The target was the D-isomer specific 2-hydroxyacid dehydrogenase catalytic domain-containing protein.

Target sequence: MPATRVVCLSRVWAAELDALQDMLPSDVRYSAVDMDDAARRDDAIASADVLITSVFTREMAERCRNLALLLCPAAGTEYIDRTALPPHVRFEKTGWVTRSRSPST

Starting minibinder: MDEILERFAEIFRELLEMVSPETRSALILLYLIFYALYFLKKAAGDDEKAGEAFREFVSSLRRFFERHEDDAEKYDDIFDRMRRLV

Backbone model:
């Protein structure tokens, strides 16, 4: 069975591969790539089945070849260009899960 | 189903408040990866395997805490509550 490729483009949510490797299903290939590293970012986007990102532009959409799911962990989606999203790609907001704990009040 | 996932996430946030920032980041990424698997299985029409994704997530959380926390059993109530939902 081909592995599901999950790419995370957020420095905030990047984790050491060793910290996550043992906890992932065998049918998942996870990578964390810095959004500012354009060459690695573009290569990872091209192969990804799932993108975890708070930024998604038309240029990024032109690079996608296998994308099925976009997950936005940020509270807002203002940096996600929904009009660039291919029609077969699902979009899900998950910011309510990933928000840091608020201070009292 | 959406209600179940919302309650699951509420319990998961309780766990996130109990752990270090480094642990919190790792757990959030783990959650997002299993959440992605859930949606891909749902999109394929495989509701049984979609449900398994969250059950596997709880199992992975238990293993993570057994390996990385000195007092892992203090989280057992949280894991039991999460597992009961899915």

All structures and binding effects here were computed, not measured, and may be mistaken.

In round 1, variant A26K behaved as a binder predicted to be about equivalent to the starting design. The alanine, on binder helix 2, rested against target L20. Lysine kept that contact and added a salt bridge to target E16. Exposed ion pairs often return little more than they cost in desolvation and side-chain freedom, which may be why nothing came of this one. The starting design remained the current lead.

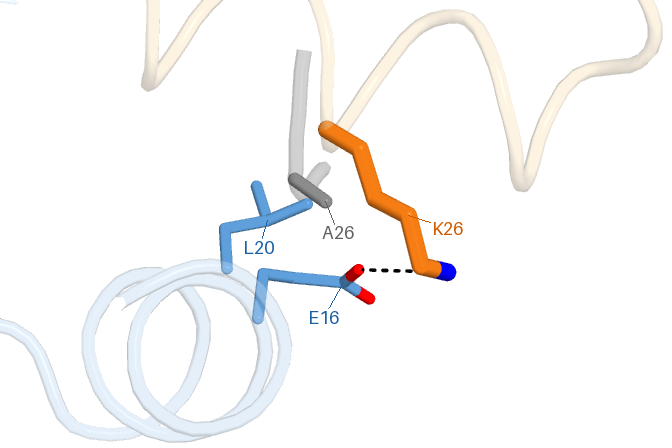
A26K beside target E16 and L20, with the old side chain gray, the new one orange and target residues blue. These views use one predicted model apiece and draw its polar contacts as dashes; the text counts only contacts that most of the models share.

When F34Y+F64I was modeled in round 2, the complex was essentially unaffected. On helix 2, tyrosine kept the phenylalanine's contact with target P25 and added a hydrogen bond to the backbone of target M23. On helix 3, isoleucine still met target M23 and also reached L20. Both swaps preserved a nonpolar surface, apparently enough for this patch. Neither was kept.

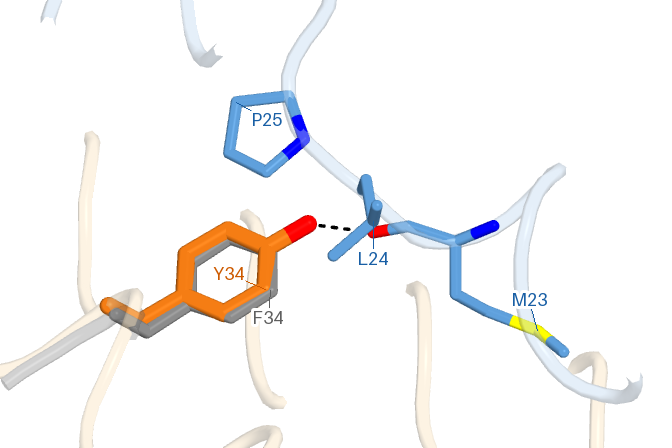
F34Y with target M23, L24 and P25.

In round 3, the modeled complex suggested that I28L+L40F did not appreciably change binding versus the current lead. Both positions lay on helix 2. Leucine at 28 held on to target W13 but lost T98, while phenylalanine at 40 spread from target V50 onto T4, D49 and A68. Gains and losses may have canceled, and the pair was dropped.

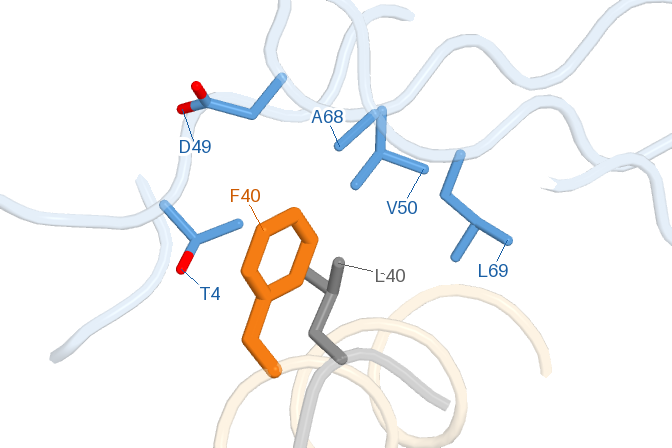
L40F among target T4, D49, V50, A68 and L69.

Computed for H68Y in round 4: practically unaltered binding. The histidine, on helix 3, had no consistent partner on the target, whereas tyrosine reached target A19. Meeting an alanine probably buried too little surface to matter, and the current lead stayed as it was.

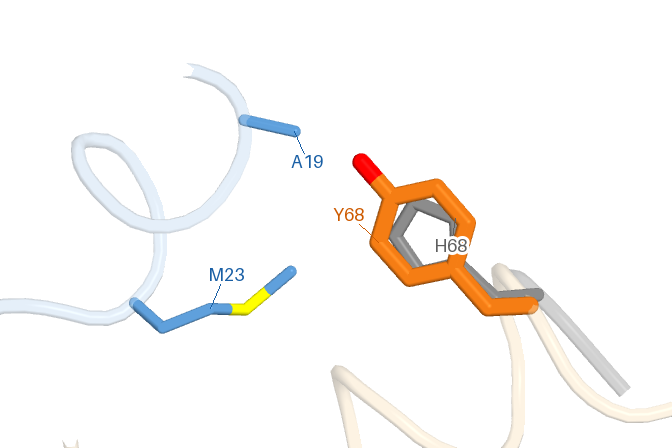
H68Y near target A19 and M23.

Round 5 assessed L16H+L30M, and the binder was predicted to perform like the current lead. Binder L16, on helix 1, had only grazed target V97, so histidine gave up little by losing that contact. On helix 2, methionine at 30 stayed against target L20 but let go of M23. A flexible hydrophobe seemed a fair substitute for leucine there, but neither mutation was carried forward.

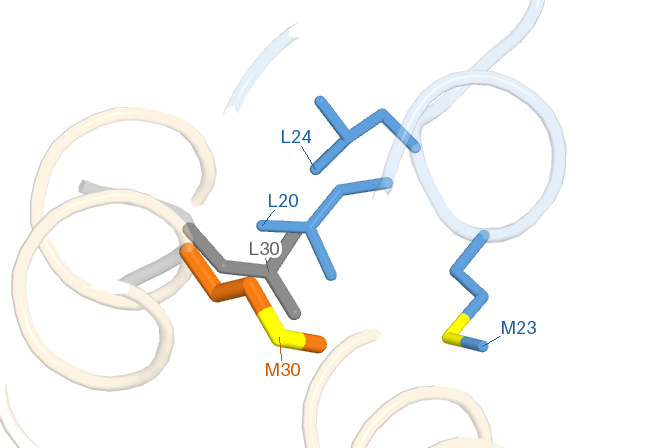
L30M with target L20, M23 and L24.

In round 6, variant Y35L+H68Y behaved as an improved binder in the predictions. On helix 2, Y35 had lain against target L71 and T94, and the smaller leucine kept only T94. The new Y68 merely brushed target A19 and M23. Nearby, binder L32 picked up target P73, binder I33 reached target V6 and binder F34 met target L24, although helix 1 lost contacts with target W96 and V97.

Because H68Y alone had been neutral, Y35L appeared to make the difference, either by itself or together with Y68. Removing the bulky ring may have let helix 2 settle differently against the target. The double mutant became the current lead.

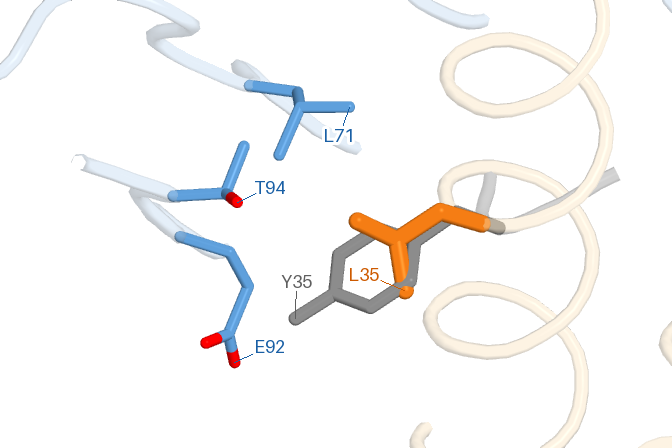
Y35L alongside target L71, E92 and T94.

When L32H was modeled in round 7, the complex was stabilized. Leucine at this helix 2 position had touched target W13, I52 and P73. Histidine kept them all, extended to target T94 and V97, and hydrogen-bonded to T94. On helix 1, F12 regained target V97, and R13 recovered its hydrogen bond to the backbone of target W96. An imidazole offers both a flat face and polar nitrogens, which plausibly suited a mostly nonpolar pocket containing a threonine. L32H joined Y35L+H68Y in the current lead.

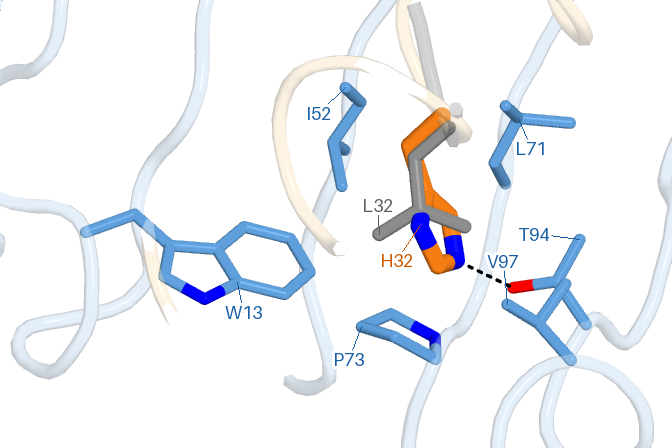
L32H surrounded by target W13, I52, L71, P73, T94 and V97.

With F39E+R67K in place in round 8, predicted binding fell sharply. Binder F39, on helix 2, had covered target L69, L71, R90 and E92. Glutamate formed a salt bridge with R90, but it abandoned both leucines and put a negative charge close to E92. On helix 3, lysine preserved the arginine's salt bridge to target D22 while losing target M23. Lost hydrophobic cover and charge repulsion at 39 were plausible causes, though R67K could have contributed. Both were discarded.

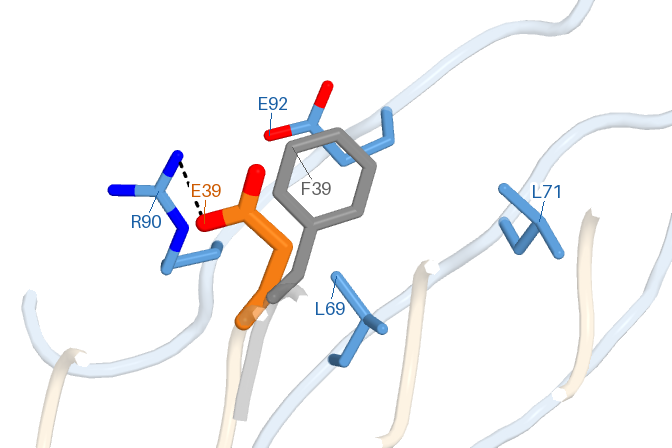
F39E facing target L69, L71, R90 and E92.

In round 9, the modeled complex suggested that H32T loosened binding versus the current lead. Of the histidine's partners on the target, threonine retained only I52, giving up W13, P73, V97 and the hydrogen-bonded T94. This single mutation suggested that polarity alone was not enough at 32, and that the side chain also needed the reach to span the pocket. Histidine stayed.

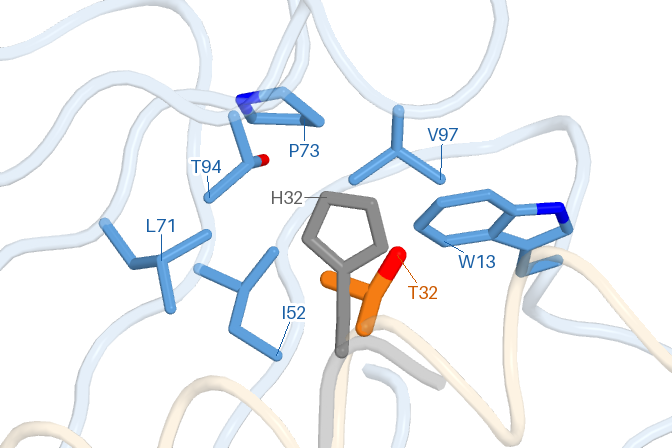
H32T with target W13, I52, L71, P73, T94 and V97.

Computed for R13H+A36L in round 10: much weaker binding. From helix 1, R13 had run along target V97 through S100 and hydrogen-bonded to the W96 backbone, whereas histidine only skimmed target R99. On helix 2, A36 had sat against target V50, but leucine met L69 instead. The binder also moved on the target, and its H32 lost target I52 and P73. Shortening 13, crowding 36 or both could have unseated it, and the pair was rejected.

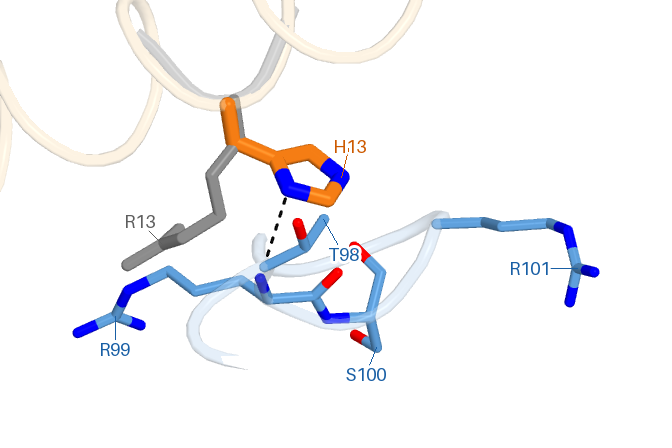
R13H near target T98, R99, S100 and R101, with the old binder superimposed on the new pose.

Round 11 assessed Y31L+F39R, and the binder was predicted to underperform the current lead. Leucine at 31, on helix 2, maintained the tyrosine's contact with target V97. Arginine at 39 kept target L69 and formed a salt bridge with E92, but no longer touched L71 or R90. Binder L35 also lost target T94. As in round 8, an ion pair seemed a poor exchange for the aromatic ring, although the effect of Y31L could not be separated. Neither mutation was kept.

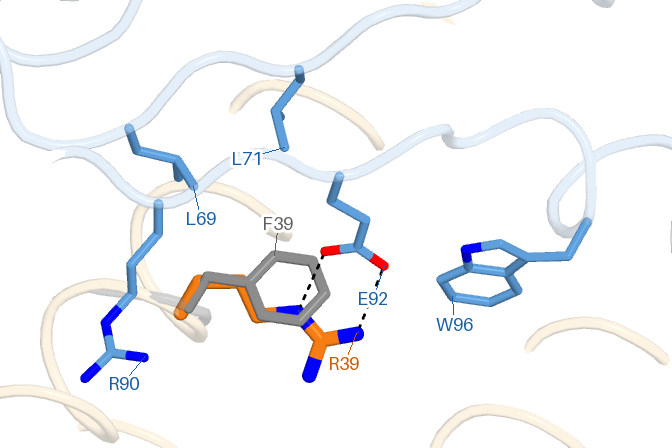
F39R with target L69, L71, R90, E92 and W96.

In round 12, variant L30F+A36I behaved as a severely compromised binder in the predictions. Binder L30 had nestled against target L20 and M23, while phenylalanine made only glancing contact with M23. Isoleucine at 36 added target V6, I52, L69 and L71 to the alanine's V50, which looked attractive locally. However, binder R13 lost its hydrogen bond to target W96 and its contacts with T98 and R99. Extra bulk on helix 2 may have disturbed the fit farther away, so a well-filled pocket was no guarantee of a better interface. The current lead stood.

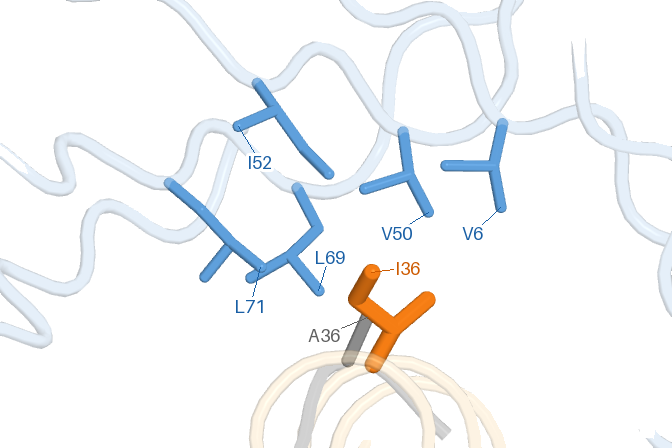
A36I among target V6, V50, I52, L69 and L71.

When R13K+I33W was modeled in round 13, the complex was strongly destabilized. Lysine preserved the charge at 13 but touched only target V97, without the arginine's backbone hydrogen bond. On helix 2, tryptophan kept the isoleucine's contacts with target L24 and Y30 and added L17. Around it, binder L30, H32 and F34 lost target M23, V97 and P25, respectively. Either the missing guanidinium group or an oversized indole could have been responsible, and both mutations were left behind.

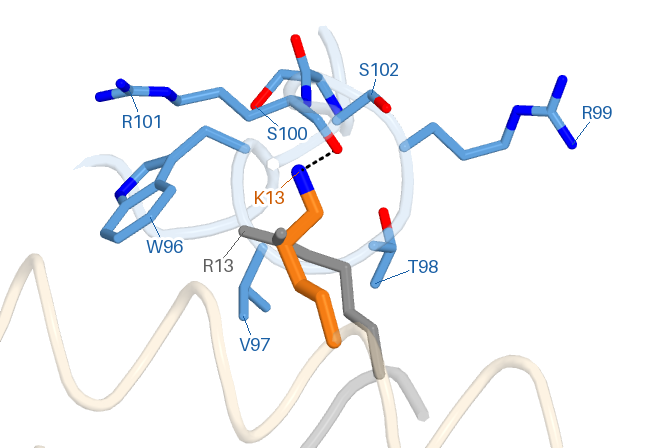
R13K along target W96 through S102.

With E56D in place in round 14, predicted binding stayed about level. The glutamate, on helix 3, had been only marginally in touch with target P25, and the shorter aspartate made no lasting contact. A charge-preserving swap at the rim presumably had little to disturb. It was not adopted.

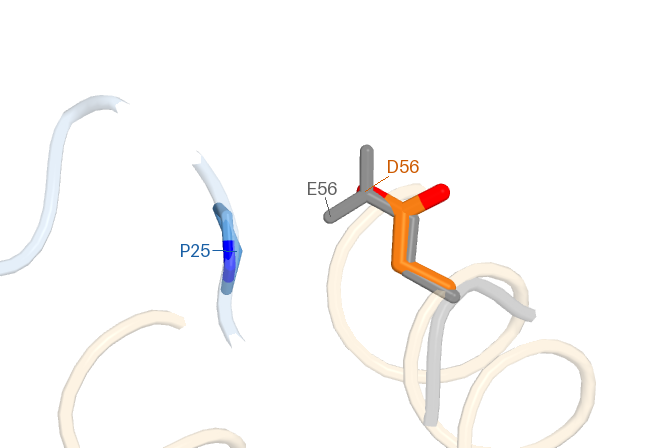
E56D and target P25.

In round 15, the modeled complex suggested that F34I+F39D greatly loosened binding versus the current lead. Isoleucine at 34 still met target P25. Aspartate at 39 traded the ring's broad contact with target L69, L71, R90 and E92 for a salt bridge to R90. The binder changed position, and its A9 and R13 lost their hold on target W96. This fit a preference for a hydrophobe at 39, although that position was never mutated alone. The pair was dropped.

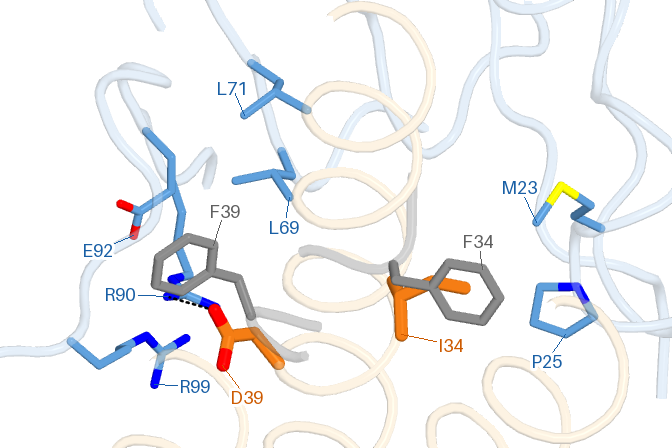
F34I+F39D with target M23, P25, L69, L71, R90, E92 and R99.

Computed for E3P+L29A in round 16: tighter binding. Position 3, at the start of helix 1, did not engage the target as either glutamate or proline. On helix 2, L29 had touched target W13, L20 and Y30, and alanine kept only W13. Binder M1 gained target W96, while binder L30 lost target M23. These contacts did not readily explain the gain. Proline is often tolerated in a helix's first turn and alanine favors helices, but neither mutation could be credited individually. Both entered the current lead.

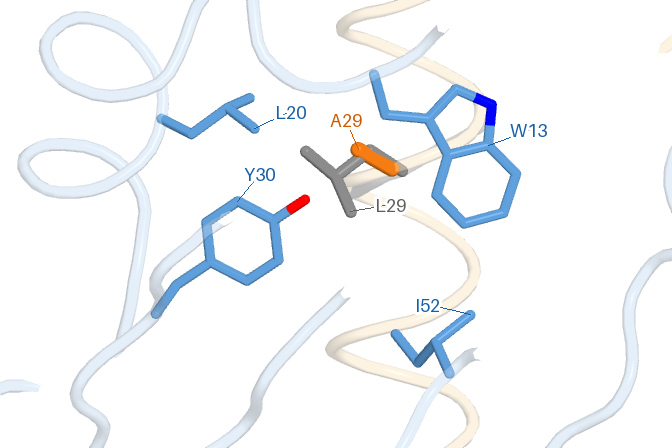
L29A beside target W13, L20, Y30 and I52.

Round 17 assessed S25P+A26K, and the binder was predicted to underperform the current lead. Early in helix 2, S25 had lightly brushed target V12 and W13, whereas proline leaned on target E16. Lysine at 26 kept the alanine's contact with target E16, added a salt bridge to it and reached target L20. Meanwhile, binder H32 lost target I52. A26K had been neutral in round 1, which cast some suspicion on the proline and its backbone constraints, but the surrounding sequence had changed since then. Neither mutation was kept.

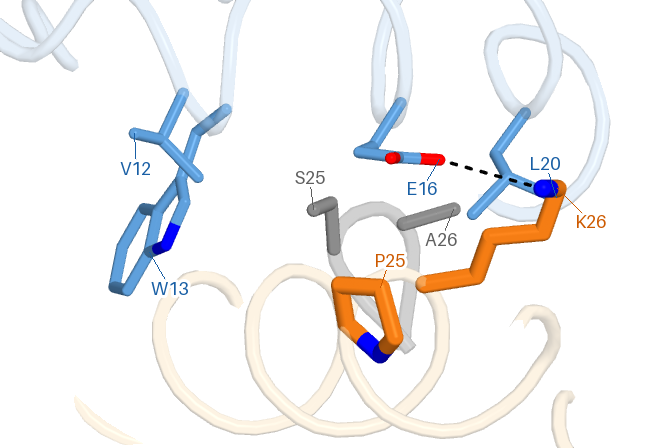
S25P+A26K with target V12, W13, E16 and L20.

The best design overall was the one from round 16, carrying E3P+L29A+L32H+Y35L+H68Y. It was predicted to bind far better than the starting design, and its interface was modeled with confidence.

Final sequence: MDPILERFAEIFRELLEMVSPETRSALIALYHIFLALYFLKKAAGDDEKAGEAFREFVSSLRRFFERYEDDAEKYDDIFDRMRRLV

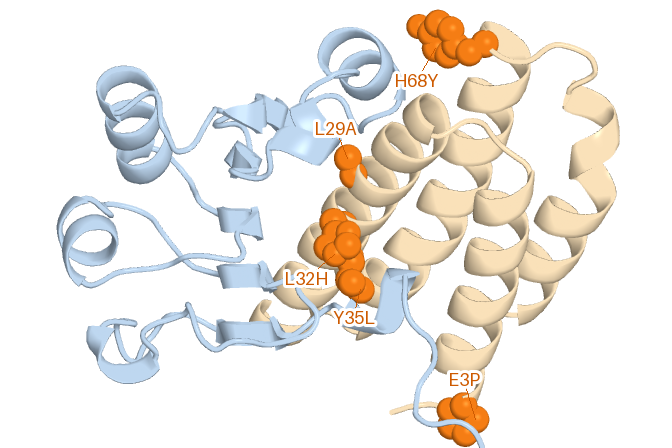
The whole final complex, with the target pale blue, the binder pale orange and the side chains that differ from the start as orange spheres.

For this target, the predictions favored a largely hydrophobic helix 2 with carefully sized side chains. The clearest preference was histidine at binder position 32, which spanned target W13, I52, P73 and V97, hydrogen-bonded to T94, and beat both leucine and threonine in single mutations. The other preferences came from paired mutations and were less certain: leucine at 35 against target T94 and W96, alanine at 29 against target W13, alanine at 36 against target V50, and phenylalanine at 39 over target L69 and L71. Medium-sized hydrophobes appeared to suit binder positions 30 and 33.

On either side of that helix, the favored models used arginine at binder position 13 to hold the backbone of target W96 and R99, while binder S60, R63, F64 and R67 gathered around target D22 and M23. The predictions argued against a charge of either sign at binder position 39, a shorter residue at 13, larger residues at 36 and big aromatics at 30 or 33. New salt bridges and extra contacts at the rim brought no predicted gain by themselves, and the variants that fared worst all gave up part of binder R13's hold on the target.